# Minibinder designs against a Desulfoluna putative zinc- or iron-chelating domain-containing protein

Target sequence: MDARLKTLDIIYSVHETQVPEKKLACAKGCATCCTRNVTLTTLEGRRLFDWIATEAPHLMDLVRQESQKPRQIPTYTINGLTDLCMAGDEVPEEPSDPGWGACPLLSGEGLCQAYEARPFACRSMVSQSRCETGGFAEMDEITLTVNNVLMQYIEHTDDKGLTGNLTDILLLLENEDNRTAHEVETLTPPSDAFVANRPAQVLMVPPPHRDVVGKMMQEIQAKKG

Starting binder sequence: MRFRIVRSDDDDDVIEEVEVFDDILVLFVSRKKWKKEIRAFLQRLMRKRITEEELDSIIKRRR

Predicted structure:
């Protein structure tokens, strides 16, 4: 197994310890945020694709059927956005519309058909009170820092990969040549639908979160071994 | 390991520099700088635009 995928699994496991599902108003079957605007890295995409190819290969047909519909196309990675913030630059708005429709992996009953292999954005979409029509999730500040730090660290782990929309990343990785290029770290953006990943250079942490972030990062390093 | 100490040109936004994990520098930053970072993160996470007022309603502070 690729050492980068092992690191991803460790990150997912540590996240679950830091943000336990039982403390969340969001639950399995709550699909309000399951739209065609989910973005992820090629590392997360590889784990999701490998799970689909083994457990539910028909889901790739659904992904392909939806590939002509509008969806969020990121122009920056999460680490790219952090670098803009550090430089004092304006962070540009990226076009997205929740009304563009449901994630191609969402069933007619409102269940994610690849729930076990969800990318980090889908794992970190949490609220301590219910999301209602016209409202927003509520999250405490420690949870926000933890989720931001871990999303940056996933991209850091995949620093030779790409960021893109879930549909585009899955279709990219369906091609064996692209999976090989990703594994040997020669993958480059084949179109404007993808942005090259970059390493995290800084994590921005407010002082009250020092101990939580420090312990979390130390645990990840120890488990990587 | 490839890393550098990174400082913002706006000194009001960086309180102190701290430990490095896997070539990543952890910076302690002002709440203003942190909120800007969190807004960008939340727009990516929630897959929609977030205004400053909406950001304040999302952030839940512990007593």

All structures and effects on binding here are a prediction model's estimates, presumably sensible but not measured.

## 1. F21L+F41H

The binder replacements F21L+F41H are predicted to be neutral, so the starting design remains the running best. On the first strand, L21 keeps target M217 but loses Q218. In the first helix, F41 lies against target I78, N147, N148 and M151; histidine keeps most of this packing and adds hydrogen bonds to T82, N148 and the I78 backbone. Burying a polar ring may cost what those bonds return, or the two replacements may offset each other.

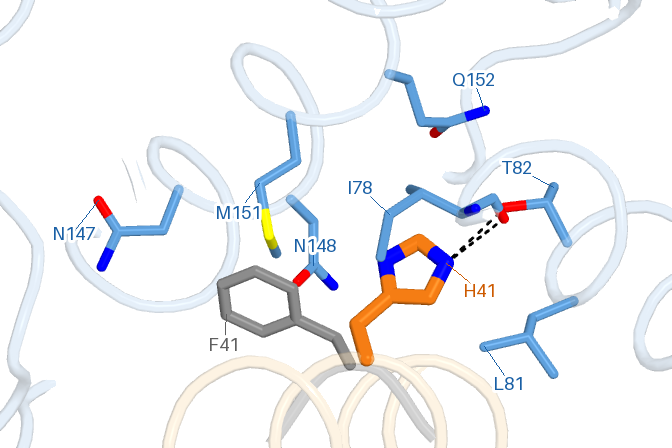
Binder F41H, with the old side chain in gray, the new one in orange, and target residues including I78, T82 and N148 in blue. Only one of the repeated predictions is pictured each time, with dashes for its possible hydrogen bonds; some don't hold up in repeat predictions, and the text doesn't count them.

## 2. E37A+R47G

With E37A+R47G, the design is more likely to bind, by the model, and becomes the running best. In the first helix, A37 gives up the glutamate's hydrogen bonds to target T82 and N148 but still touches M204. In the following loop, G47 loses the arginine's packing against target N37 and V38 while keeping the backbone hydrogen bond to S96. Removing a partly buried charge could help, as could a more flexible turn, but neither replacement is tested alone.

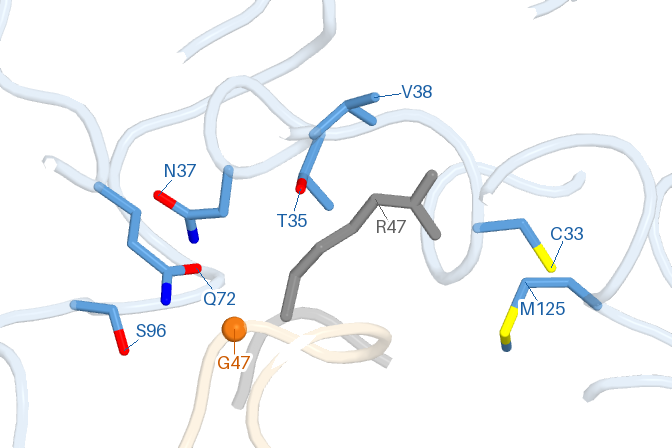
Binder R47G beside target N37, V38 and S96.

## 3. R44S

R44S ranks lower than the running best and is dropped. From the first helix, R44 rests against target T39 and L81, hydrogen-bonds to the Y76 backbone and forms a salt bridge with E94. Serine only grazes the target, and is probably too short to replace any of these interactions.

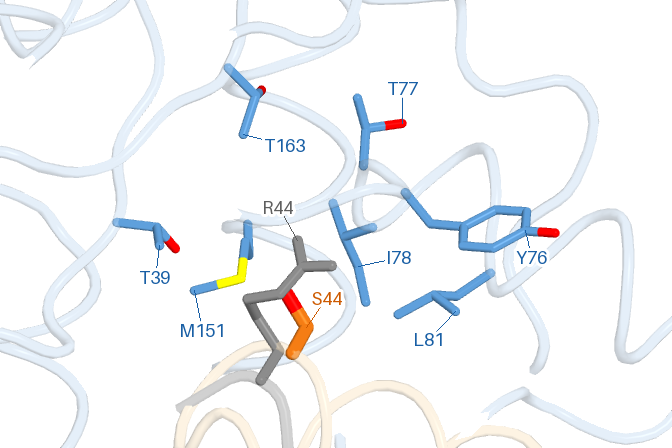
Binder R44S with target T39, Y76, I78 and L81.

## 4. F28W

F28W is expected to give a weaker binder and is not kept. Either ring at this second-strand position meets target V205, P207 and R210, so the larger one finds no new partner. Meanwhile, binder I15 loses target P207, and binder I24 and L25 lose target V202. The extra bulk may disturb how the strands sit.

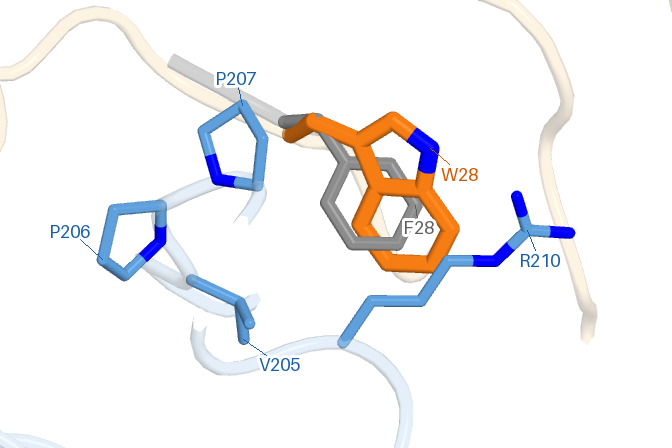
Binder F28W next to target V205, P207 and R210.

## 5. L45F+G47L

The L45F+G47L design ranks far lower, and the running best stands. In the first helix, F45 keeps the leucine's contacts with target A121 and M125 and also reaches I78 and M151. In the loop, L47 adds packing against target N37, S96 and P98. Despite these gains, binder R44 loses target T39. Crowding or the loss of glycine's flexibility could be responsible, and the replacements cannot be separated.

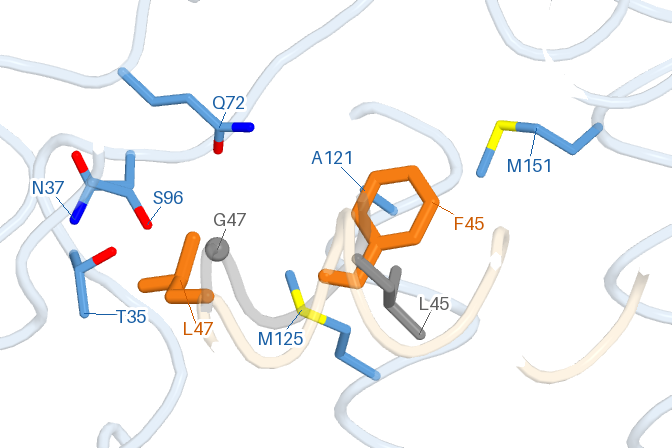
Binder L45F+G47L among target N37, S96, A121 and M125.

## 6. L42Q

L42Q is predicted to be deleterious, so leucine stays. Both side chains reach from the first helix to target L144, but a polar amide is presumably a poorer partner for that hydrophobic residue. Contacts elsewhere shift in both directions without a clear pattern.

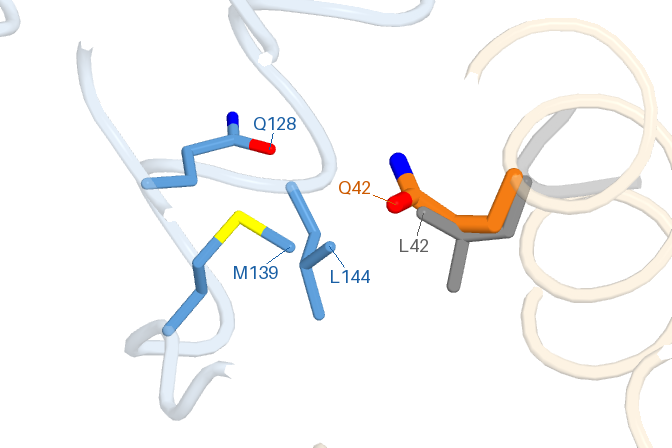
Binder L42Q near target Q128, M139 and L144.

## 7. R44W

By the model, R44W makes the design less likely to bind, and it is set aside. Tryptophan preserves the hydrogen bond to the target Y76 backbone and packs against L81 and M151, but loses T39 and the E94 salt bridge. Serine also lacks that bridge, suggesting that arginine's combination of reach and positive charge matters more than size alone.

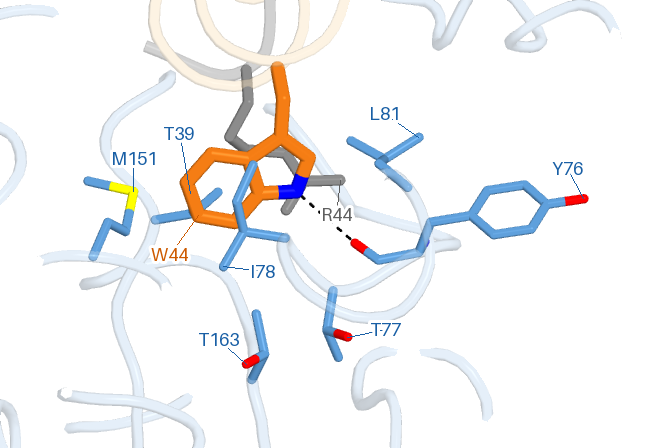
Binder R44W with target T39, Y76, L81 and M151.

## 8. L25F

L25F leaves the ranking about the same and is not adopted. This second-strand residue pairs with target Q201 and L203 through backbone hydrogen bonds, which phenylalanine retains while losing the contact with V202. The backbone pairing seems to count for more here than the side chain.

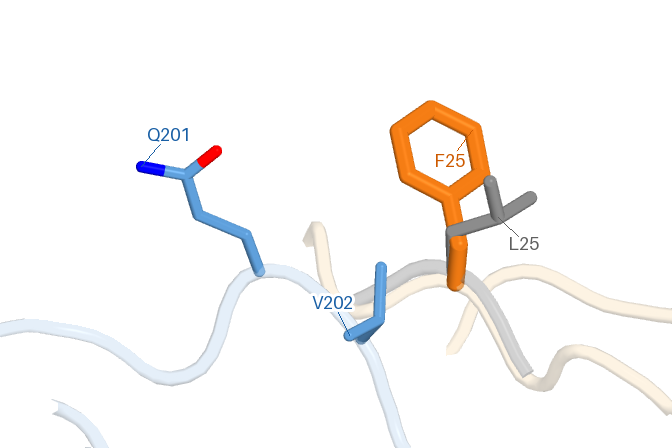
Binder L25F alongside target Q201 and V202.

## 9. F21Y+K33M

The predicted effect of F21Y+K33M is neutral, leaving the running best unchanged. Y21 keeps target M217 and Q218 and extends to Q221. In the first helix, M33 touches target M204 as lysine does, but cannot donate its hydrogen bond to the C85 backbone. Either both changes matter little, or a gain balances a loss.

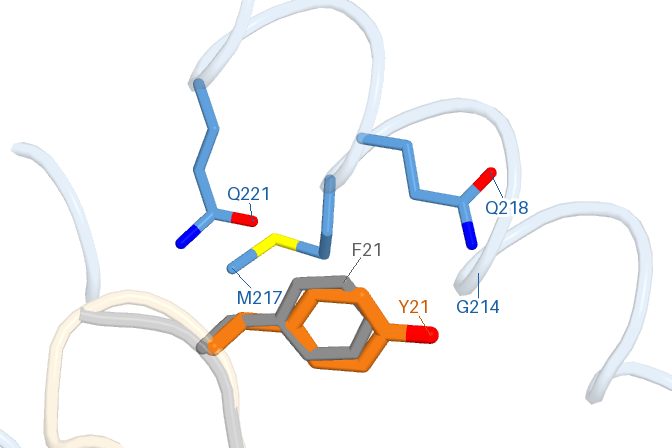
Binder F21Y beside target M217, Q218 and Q221.

## 10. I58Y

I58Y ranks about level with the running best and is not carried forward. In the second helix, the side chain exchanges contact with target F136 for A137, while the main-chain hydrogen bond to M139 persists. The aromatic ring appears to make a roughly even trade.

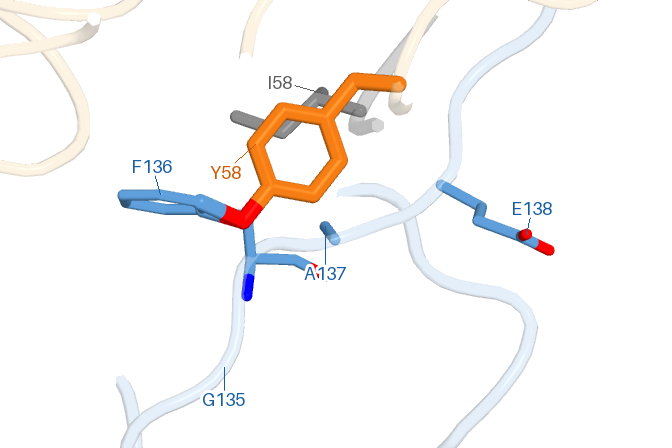
Binder I58Y near target F136, A137 and E138.

## 11. L25M+G47T

A weaker binder is expected from L25M+G47T, and neither replacement is kept. Like phenylalanine in design 8, M25 holds the backbone pairing and loses target V202. T47 retains the hydrogen bond to target S96 and adds contact with N37, while binder R44 and K48 lose target T39 and P98, respectively. Since L25F is tolerated, a branched residue in the loop is the likelier cause, though this is not isolated.

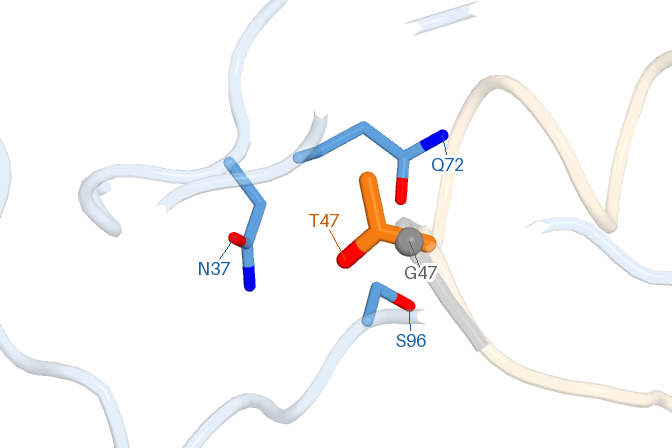
Binder G47T with target N37, Q72 and S96.

## 12. R31K+I38F

R31K+I38F is predicted to be strongly deleterious and is discarded. Both positions lie in the first helix. K31 conserves the salt bridge with target E141, whereas F38 keeps target L144 but loses N148. Farther away, binder D22 loses its hydrogen bond to target H156, and binder I24 loses target A200 and V202. The ring may fit poorly in the isoleucine's space and shift the binder, although a cost from K31 cannot be excluded.

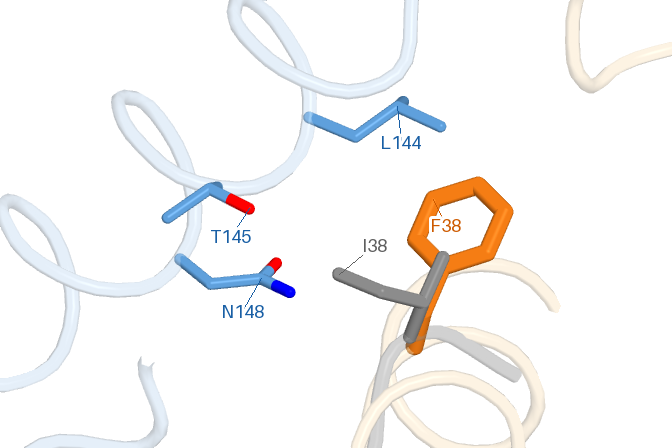
Binder I38F next to target L144, T145 and N148.

## 13. V14N+F28L

With V14N+F28L, the design is about as likely to bind, by the model, so the running best stays. Loop residue V14 only brushes target M86, and asparagine there has no lasting contact. L28 keeps the phenylalanine's partners, target V205, P207 and R210. Nearby, binder V18 gains target R210 while binder I15 loses target P207.

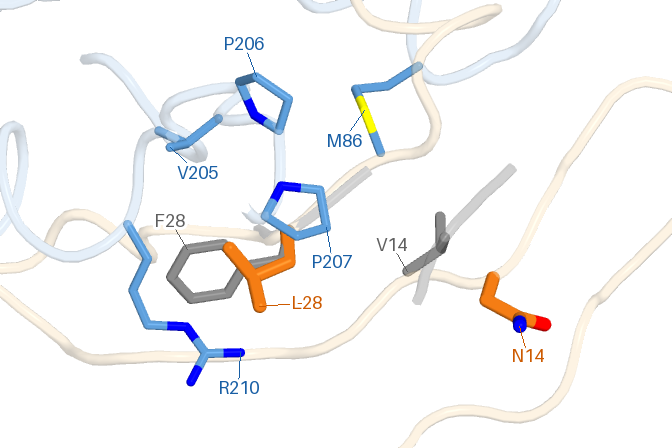
Binder V14N+F28L with target M86, V205, P207 and R210.

## 14. F28L

F28L alone ranks higher and joins E37A+R47G in the running best. Leucine again meets target V205, P207 and R210, and binder I5, V18 and F21 gain contacts with target V202, R210 and G214, respectively. Together with the tryptophan result, this suggests that a smaller hydrophobic residue lets the strands settle more closely. The comparison with design 13 implies that V14N offsets the benefit, for reasons its own contacts do not reveal.

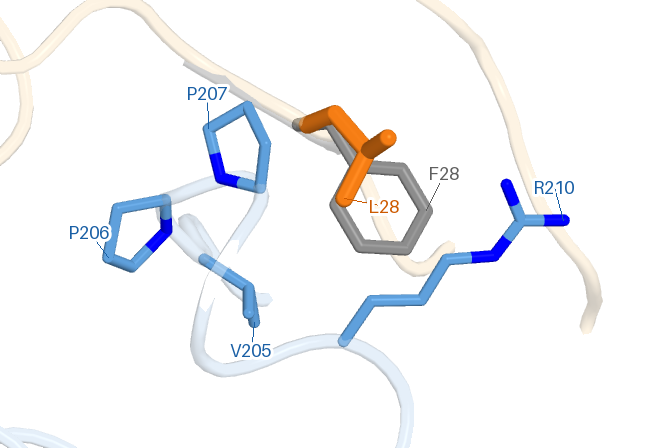
Binder F28L against target V205, P207 and R210.

## 15. V29F+R49N

The V29F+R49N design is expected to be a weaker binder and is not retained. On the second strand, F29 keeps target M204 and the backbone pairing with V205. It also reaches target M86, which binder L27 no longer touches. In the loop, N49 stays against target E93 but lacks the charge for a salt bridge, and the bridge from binder E16 to target R210 also disappears. Lost charge pairing and strand crowding are both plausible causes.

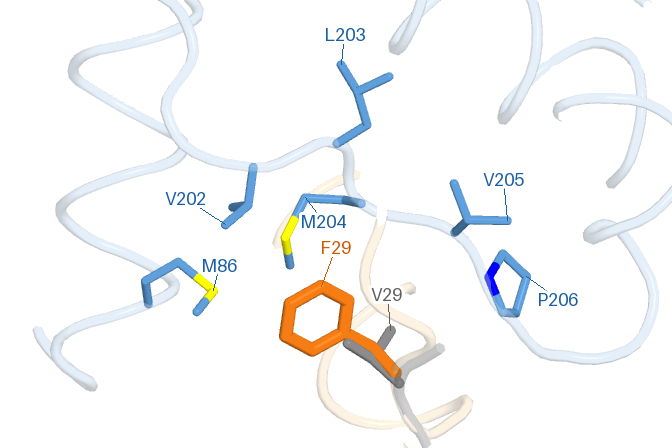
Binder V29F among target M86, M204 and V205.

## 16. K48R+S57R

K48R+S57R is predicted to be neutral, and the running best is unchanged. In the loop, K48 only skims target S96, while arginine keeps the charge and leans on target P98. Position 57, in the second helix, has no persistent target contact as either residue. Both sites appear peripheral.

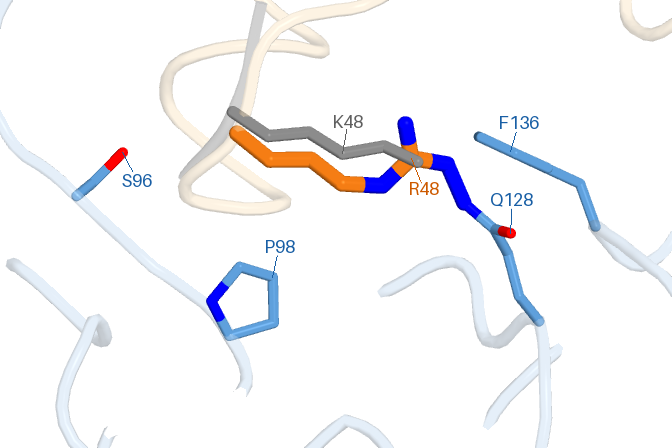
Binder K48R near target S96, P98 and F136.

## 17. K36R

K36R ranks about the same, so lysine is retained. From the first helix, K36 lies against target C85 and hydrogen-bonds to the D89 backbone. Arginine makes only glancing contact with target C85 and G88, suggesting that the lysine's interactions contribute little.

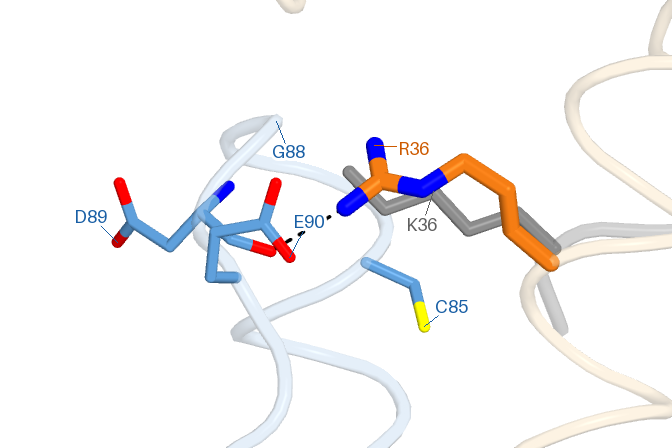
Binder K36R beside target C85, G88 and D89.

## 18. V6M+K36F

Predicted binding is essentially unchanged by V6M+K36F, and the pair is not adopted. Loop residue 6 trades packing against target A87 for a faint contact with M86. F36 keeps target C85 but cannot form the hydrogen bond to D89. Gains and losses elsewhere may balance, but as with K36R, that bond looks dispensable.

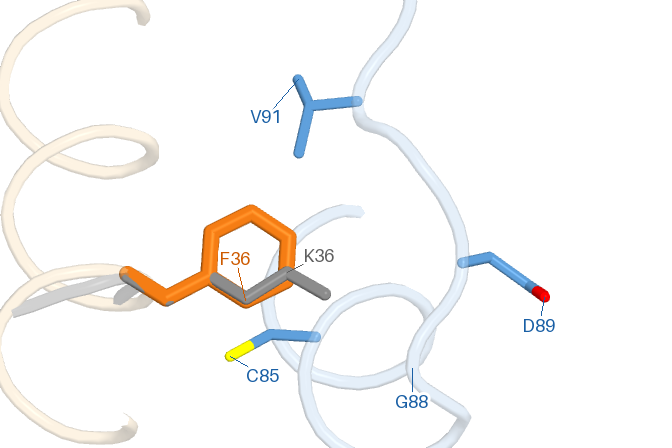
Binder K36F with target C85, D89 and V91.

## The overall best design

The best is design 14, which carries F28L+E37A+R47G. It ranks far higher than the starting design, and its interface is predicted with confidence.

Final binder sequence: MRFRIVRSDDDDDVIEEVEVFDDILVLLVSRKKWKKAIRAFLQRLMGKRITEEELDSIIKRRR

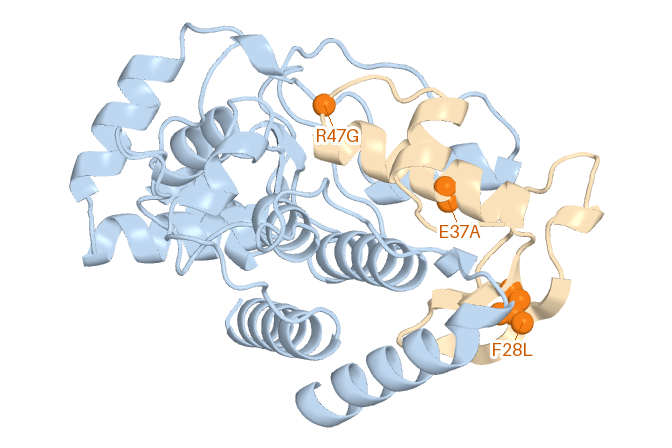
The whole final complex, with the target in pale blue, the binder in pale orange and the side chains that differ from the start as orange spheres.

## What this target wants from a binder

The predictions favor a binder strand, residues 25 to 29, whose backbone pairs with target Q201, L203 and V205, with aliphatic side chains packed alongside. At binder position 28, facing target V205, P207 and R210, leucine ranks above phenylalanine and tryptophan below it.

Along the binder's first helix, they favor I38 and L42 against target L144, a ring at position 41 against target I78 and M151, and L45 against target A121 and M125. Binder position 44 does best with arginine, which reaches both target E94 and the Y76 backbone. The small binder residues A37 and G47 are favored as a pair. Binder positions 21, 25, 33, 36, 48, 57 and 58 each tolerate at least one alternative, often tested alongside another change.

The clearest binder changes to avoid, by the model, are removing R44, making position 42 polar and enlarging position 28. Paired replacements also argue, less directly, against phenylalanine at 29, 38 or 45, larger residues at 47, and losing the charge at 49. Extra bulk and new contacts do not by themselves improve predicted binding to this target.